Mutating a nanobody against 7,8-dihydroneopterin aldolase

The starting design is a 123-residue nanobody that sits with its CDR2 and CDR3 loops against a mostly helical patch of 7,8-dihydroneopterin aldolase, a folate-pathway enzyme, here from Gammaproteobacteria. Nothing below is measured in a lab: the structures and the verdict on each mutant are all computed predictions.

The target sequence is: MDCVFIEGLEVEAIIGVLDWERTVEQRLLVDLDLGWDNRRPATSGALEDALDYAAVAGVARDCLREGRFHLLETAAEELASVLNERFGVTYRRIVLRKPGAVPGTKSVGVTIVRGGEA

The starting nanobody is: QVQLQESGGGLVQAGGSLRLSCAASERIYSFKTMGWFRQAPGREREFLAQIYIRSGATYYAESVKDRTTISRDNAKNTVYLEMNNLNADDTGIYFCAASKGYVLDSPDDVDYWGQGTQVTVSS

Predicted starting complex, target first:
């Protein structure tokens, strides 16, 4: 499946349920893989046929920054819905990471996949 | 212009359940989140639950999460609150809330309030 991807988008956001987490922004890392027929823009040469990954990154950043989500799972689910609605992408793989949130780890996080085949 | 109309309040026996409805005067997709607050006599409005309208994802206040469900019916422009195992501390006015942003952590985050519906729990 053809995809457009974003790797390592950094977002400073309120995320978590603990009292200190509700007042302190934490760094999130976002990876996105979004299904897109890349042959169409390659054939047409038209920019409007390509998925605008700068716009995608902006929407993802705004969703996570504005959301002040309590759970990574909730944040990922809402982001998946926003990307489908705003860009018409059906296949979405979203990875949200909290670097250094657990001592001794590089990161912890969640992965969701929506709109996959079967 | 935006109107939220709660229904389903009234007198409930301790240990019983409530089911509240909030009908919106416009499509609920015009909001990013909707939710419920309540206000006991002499207290501030407290957050109970929210639902993210697009995804259906939910978040609940810790004090009620084990016995509370928020849901939506987009076709009816309605959001519901169900709460089980009621006790006297659940007595108060229950308010529907909506926001054009994602945040419903406190009353200051709310863009639109309903009029409120009284729930009274008797023993």
């Amino acid at each position: 499946m053809d995809c457009v991807f974003i790797e390592g988008l950094e977002v400073e956001a309120i995320i978590g349920v603990l009292d200190w987490e509700r007042t302190v922004e934490q760094r999130l890392l976002v990876d996105l893989d979004l299904g897109w027929d890349n042959r169409r823009p390659a054939t047409s040469g038209a920019l409007e046929d390509a998925l605008d990954y700068a716009a995608v990154a902006g929407v993802a950043r705004d969703c996570l920054r504005e959301g002040r989500f309590h759970l990574l799972e909730t944040a990922a689910e809402e982001l998946a819905s926003v990307l489908n609605e705003r860009f018409g992408v059906t296949y979405r793989r979203i990875v949200l990471r909290k670097p250094g949130a657990v001592p001794g780890t590089k990161s912890v996080g969640v992965t969701i996949v929506r709109g996959g085949e079967a | 212009q935006v109107q939220l109309q709660e229904s389903g309040g009234g007198l409930v026996q301790a240990g019983g359940s409530l089911r509240l409805s909030c009908a919106a005067s416009e499509r609920i997709y015009s909001f990013k989140t909707m939710g419920w607050f309540r206000q006991a006599p002499g207290r501030e409005r407290e957050f109970l639950a929210q639902i993210y309208i697009r995804s259906g994802a939910t978040y609940y206040a810790e004090s009620v999460k084990d016995r509370t469900t928020i849901s939506r019916d987009n076709a009816k422009n309605t959001v519901y609150l169900e709460m089980n195992n009621l006790n006297a501390d659940d007595t108060g006015i229950y308010f529907c809330a909506a926001s054009k942003g994602y945040v419903l952590d406190s009353p200051d985050d709310v863009d639109y309030w309903g009029q409120g519906t009284q729930v009274t729990v008797s023993s």

Numbering runs sequentially along each chain and follows no antibody scheme. In the binder's CDR2, Tyr52 rests against target Phe69, Thr74 and Glu78, and Arg54 forms a salt bridge with target Glu85. Binder Ser55 lies against target Glu77 and Glu78 and hydrogen-bonds to the latter, while binder Tyr59 leans on His70 in a target loop. In CDR3, Tyr102 lies across target Cys63, Glu66, Gly67 and Glu78, also hydrogen-bonding to Glu78. Binder Val103 meets target Arg68, and binder Asp105 pairs with target Arg22. Each mutant is made from the best design so far, the incumbent, and compared with it.

With leucine in place of Thr58 and serine in place of Tyr59, the binder's predicted hold on the target loosens. In the incumbent's CDR2, Thr58 only grazes target Thr74, while the Tyr59 ring lies against target His70. The mutant cannot be placed reliably, so its contacts are unknown. Serine may be too short to reach the histidine, but either mutation could be responsible, and neither is kept.

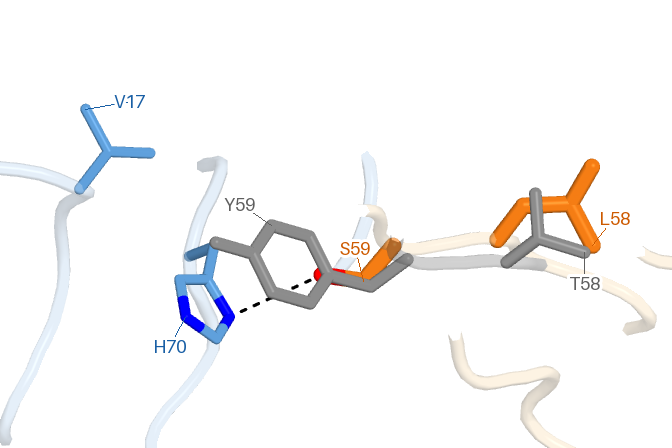
Leucine in place of Thr58 and serine in place of Tyr59 near target Val17 and His70, with old side chains gray, new ones orange and target residues blue. Each close-up shows one of several predicted models, with close polar atoms joined by dashes; the text follows the consensus of the predictions, so the two can differ.

The mutant with glutamate in place of Ser55 is predicted to bind far more loosely than the incumbent. The small serine fits against target Glu77 and Glu78 and offers a hydrogen bond to Glu78. No dependable binding arrangement emerges for the mutant. A likely reason is that glutamate brings both extra bulk and a negative charge up to two acidic side chains.

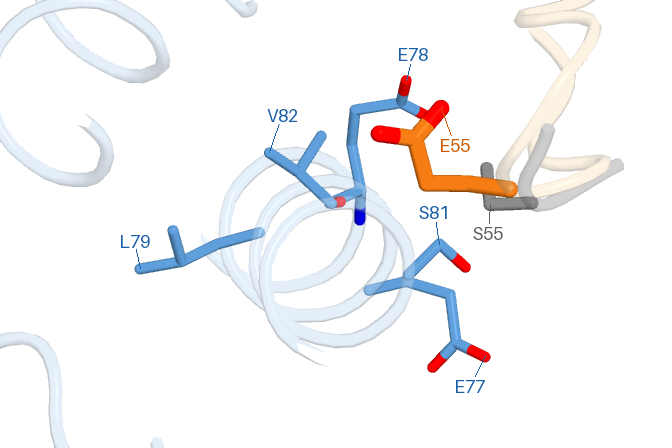
Glutamate in place of Ser55, laid onto the incumbent's pose, with target Glu77, Glu78, Ser81 and Val82.

Here's what glutamate in place of Tyr59, together with aspartate in place of Tyr102, does to this binder: it sharply lowers predicted affinity. The pair removes the ring on target His70 and the ring that spans target Cys63, Glu66 and Gly67, along with its hydroxyl's bond to Glu78. Where the mutant would sit is uncertain. Aspartate looks poorly suited to a site flanked by target glutamates, though its share of the loss cannot be separated out.

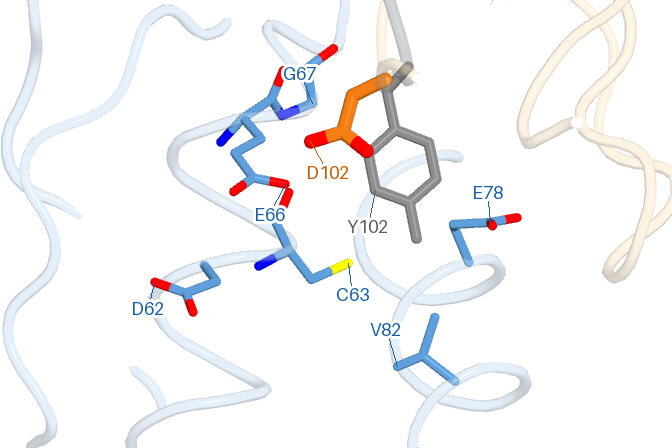
Aspartate in place of Tyr102, laid onto the incumbent's pose, with target Asp62, Cys63, Glu66, Gly67 and Glu78.

For arginine in place of Ser55 combined with isoleucine in place of Tyr102, modelled binding worsens greatly. Both original residues hydrogen-bond to target Glu78, and with both replaced the predicted complex is unreliable. Arginine suits an acidic patch in charge, but it may be too large for the space serine occupies, and isoleucine has neither tyrosine's flat face nor its hydroxyl. Either or both could explain the result.

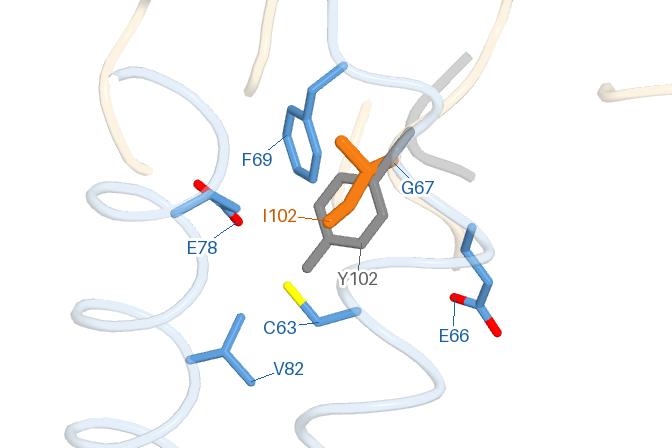
Isoleucine in place of Tyr102, with target Cys63, Glu66, Gly67, Phe69 and Glu78.

With lysine in place of Tyr59, the binder's computed grip becomes much weaker. Tyrosine lies against target His70, whereas the lysine mutant has no trustworthy placement. Since this mutation comes alone, it shows that position 59 matters in its own right. A flexible, charged chain is probably a poor substitute for a ring beside that histidine.

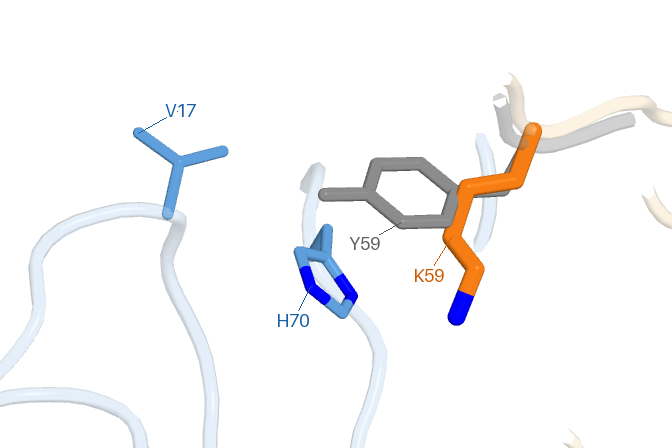
Lysine in place of Tyr59, with target Val17 and His70.

The mutant with serine in place of Thr33 and aspartate in place of Val103 is predicted to bind about on par with the incumbent. Position 33, in CDR1, makes no lasting contact with the target as either residue. In CDR3, Asp103 keeps valine's contact with target Arg68 and adds a salt bridge to it. Elsewhere, binder Arg54 gains a salt bridge with target Glu78 and a contact with Ser81. These additions bring no net benefit, perhaps because pairing charges costs them some of their surrounding water. The starting design remains the incumbent.

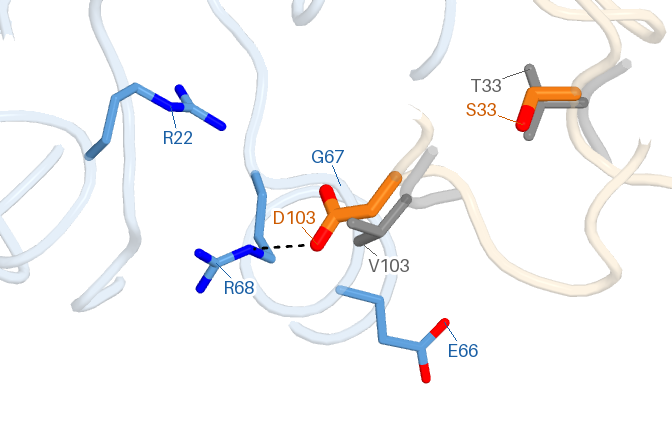
Aspartate in place of Val103 and serine in place of Thr33, with target Arg22, Glu66, Gly67 and Arg68.

Here's what glutamine in place of Tyr59 and lysine in place of Tyr102 do together: they lower expected affinity by a wide margin. The rings that meet target His70 and the stretch from Cys63 to Gly67 are gone, and the mutant's position is too uncertain to read new contacts from. Glutamine can hydrogen-bond and lysine could pair with a target glutamate, so the result suggests that compatible polar groups are not enough to replace both rings.

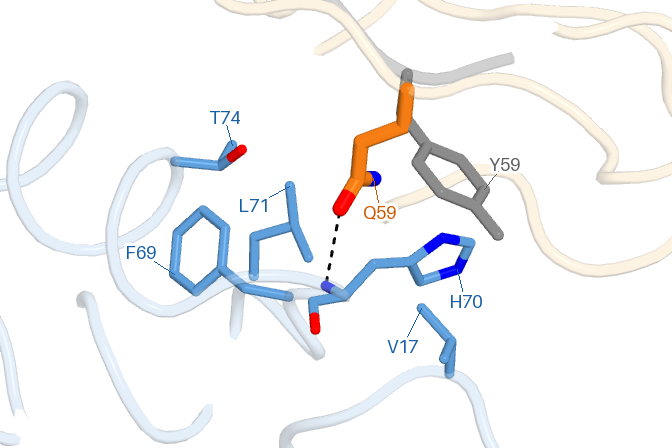
Glutamine in place of Tyr59, with target Val17, Phe69, His70, Leu71 and Thr74.

For histidine in place of Tyr59, predicted binding improves. The new side chain still lies against target His70 and now hydrogen-bonds to it as well. A reasonable reading is that this site favors a flat ring, and that imidazole also puts a polar atom within reach of the target. That fits the losses with serine, glutamate, lysine and glutamine, none of which has a ring, although only lysine appears alone. The His59 mutant becomes the incumbent.

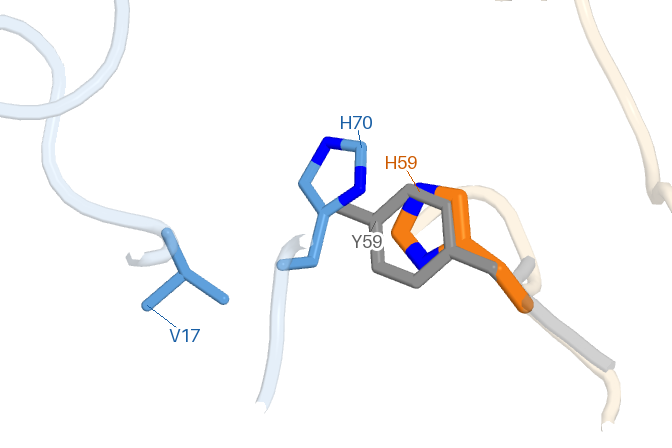
Histidine in place of Tyr59, with target Val17 and His70.

With serine in place of Tyr29 and arginine in place of Lys100, the modelled hold on the target tightens. Neither position 29 in CDR1 nor position 100 in CDR3 touches the target consistently, before or after, so the contacts do not explain the gain. An effect on loop shape is possible, and neither mutation can take the credit alone. Both are carried forward alongside His59.

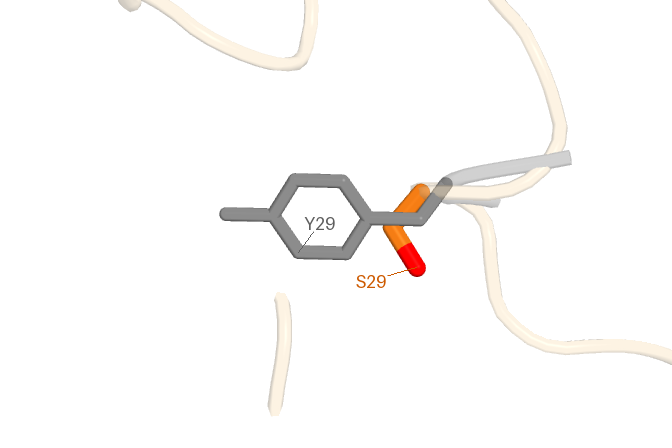
Serine in place of Tyr29, with no target residue close enough to be drawn.

The mutant with glutamate in place of Asp108 is expected to bind about as tightly as the incumbent. This CDR3 position has no regular partner on the target in either form. The mutation keeps the charge and adds only a methylene group, so an even result is unsurprising. Asp108 stays.

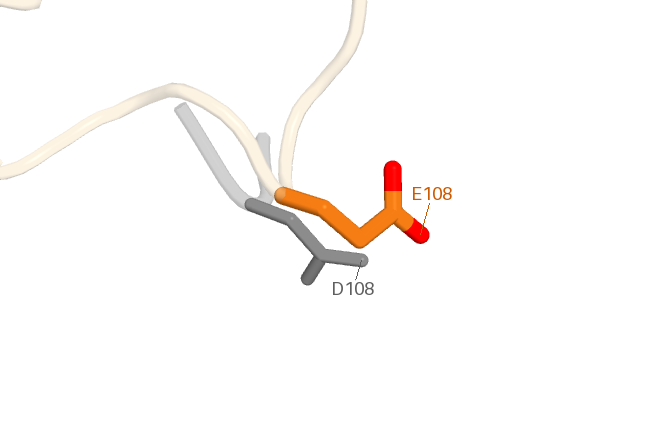
Glutamate in place of Asp108, with no target residue near enough to show.

Here's what leucine in place of Lys32 does to this binder: it greatly lowers predicted affinity. The CDR1 lysine has no persistent target contact, while leucine just brushes target Gly67 and Glu78. The larger changes are elsewhere. Binder Ser55 loses its packing against target Glu78, and binder Tyr102 comes away from target Glu66 and Gly67. Meanwhile, binder Val103 picks up target Gly67, and binder Asp105 gains a salt bridge with target Arg68 and a hydrogen bond to His70. The interface appears to shift, and the new contacts seem not to repay what Ser55 and Tyr102 give up. The incumbent stands.

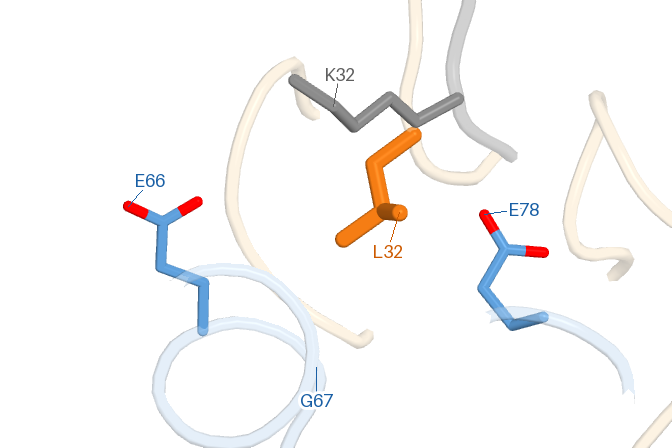
Leucine in place of Lys32, with target Glu66, Gly67 and Glu78.

For asparagine in place of Tyr52 together with tryptophan in place of Arg54, computed binding worsens severely. In the current incumbent, Tyr52 rests on target Phe69 and Thr74, while Arg54 lies along target Ser81, Val82 and Glu85 and forms salt bridges with Glu78 and Glu85. The mutant yields no convincing complex. Tryptophan cannot supply the positive charge and asparagine covers much less surface than tyrosine, so both are plausible causes.

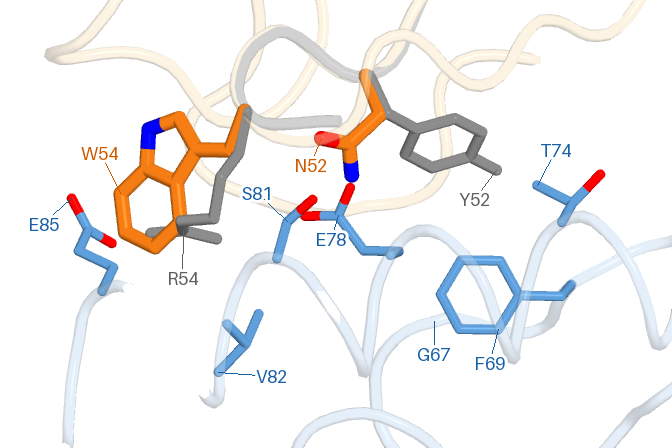
Asparagine in place of Tyr52 and tryptophan in place of Arg54, laid onto the incumbent's pose, with target Phe69, Thr74, Glu78 and Glu85.

With proline in place of Tyr52 and asparagine in place of Arg54, the predicted hold loosens drastically. This pair also gives up the ring on target Phe69 and the charge between target Glu78 and Glu85, and the binder's placement is again unresolved. Proline may additionally distort the CDR2 backbone. Because positions 52 and 54 change together in both mutants, there is no telling which matters more.

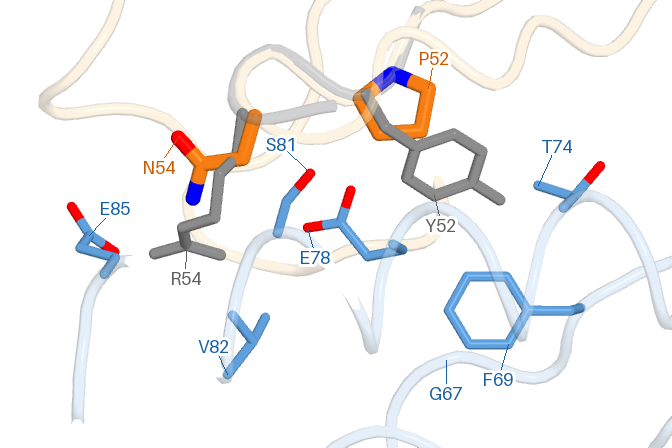
Proline in place of Tyr52 and asparagine in place of Arg54, laid onto the incumbent's pose, with target Phe69, Thr74, Glu78 and Glu85.

The mutant with leucine in place of Lys32 and serine in place of Thr33 is predicted to bind more tightly than the incumbent. Neither CDR1 position keeps up a contact with the target before or after, so direct contacts offer no explanation. Leu32 alone is far worse in this same background, which means Ser33 makes the difference when leucine is present. Yet Ser33 gives no evident gain in the earlier mutant with Asp103, where Lys32 is intact. Perhaps removing threonine's methyl group lets the loop accommodate leucine without disturbing the interface. Both mutations are kept.

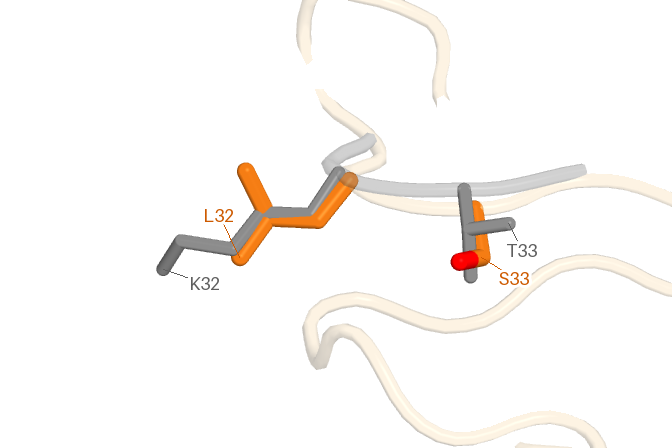
Leucine in place of Lys32 and serine in place of Thr33, with no target residue close enough to be drawn.

Here's what glycine in place of Tyr102 and leucine in place of Asp105 do to this binder: they cut modelled affinity steeply. Glycine removes the whole side chain that covers target Cys63, Glu66 and Gly67 and bonds to Glu78, and it may make CDR3 floppier. Leucine cannot form aspartate's salt bridge with target Arg22. The mutant cannot be positioned with any certainty, and the two effects cannot be told apart. Neither mutation is kept.

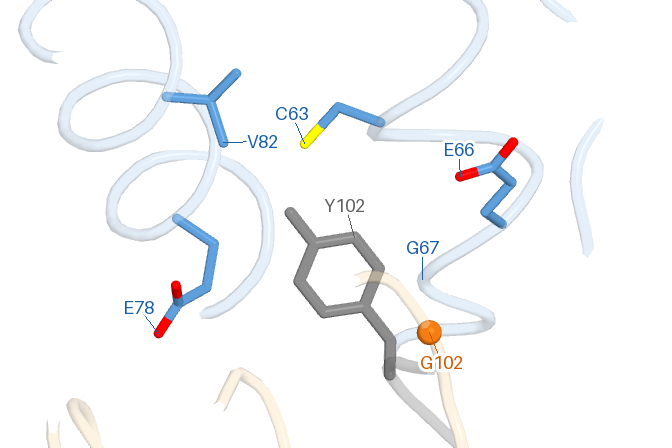
Glycine in place of Tyr102, with target Cys63, Glu66, Gly67, Glu78 and Val82.

The best design overall has serine in place of Tyr29, leucine in place of Lys32, serine in place of Thr33, histidine in place of Tyr59 and arginine in place of Lys100. It is predicted to bind far better than the starting design, and its interface is modelled with confidence.

Its sequence is: QVQLQESGGGLVQAGGSLRLSCAASERISSFLSMGWFRQAPGREREFLAQIYIRSGATHYAESVKDRTTISRDNAKNTVYLEMNNLNADDTGIYFCAASRGYVLDSPDDVDYWGQGTQVTVSS

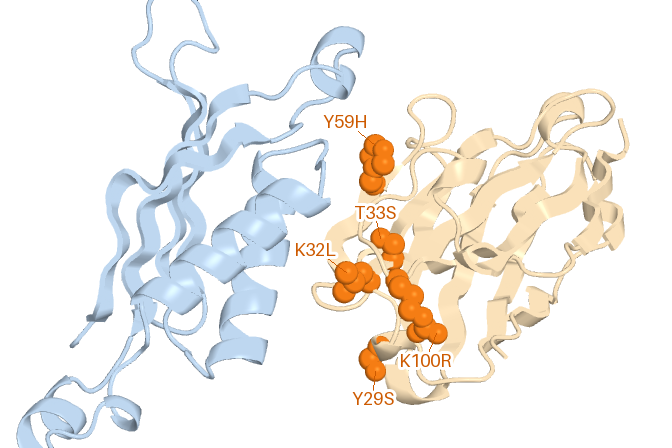
The whole final complex, with the target pale blue, the binder pale orange and the side chains that differ from the start as orange spheres.

On this target, the predictions favor a binder that meets the acidic helix with hydrogen-bond donors and a well-placed positive charge. That means a small hydroxyl side chain at binder position 55 and a tyrosine at 102, both bonding to target Glu78, and an arginine at 54 bridging target Glu78 and Glu85. Along the neighboring target loop they favor rings, with binder Tyr52 on Phe69 and binder His59 on His70. Binder Asp105 keeps its pairing with target Arg22, and position 103 appears to accept valine or aspartate beside target Arg68. Of these positions, only 55 and 59 are tested singly, so the case for the others rests on contacts and paired mutations.

The predictions disfavor glutamate at 55, lysine at 59, and every tested pair that removes Tyr102 or replaces Tyr52 and Arg54. Away from the direct contacts, they favor Ser29 with Arg100, and Leu32 only when Ser33 comes with it, so those mutations are best carried as pairs.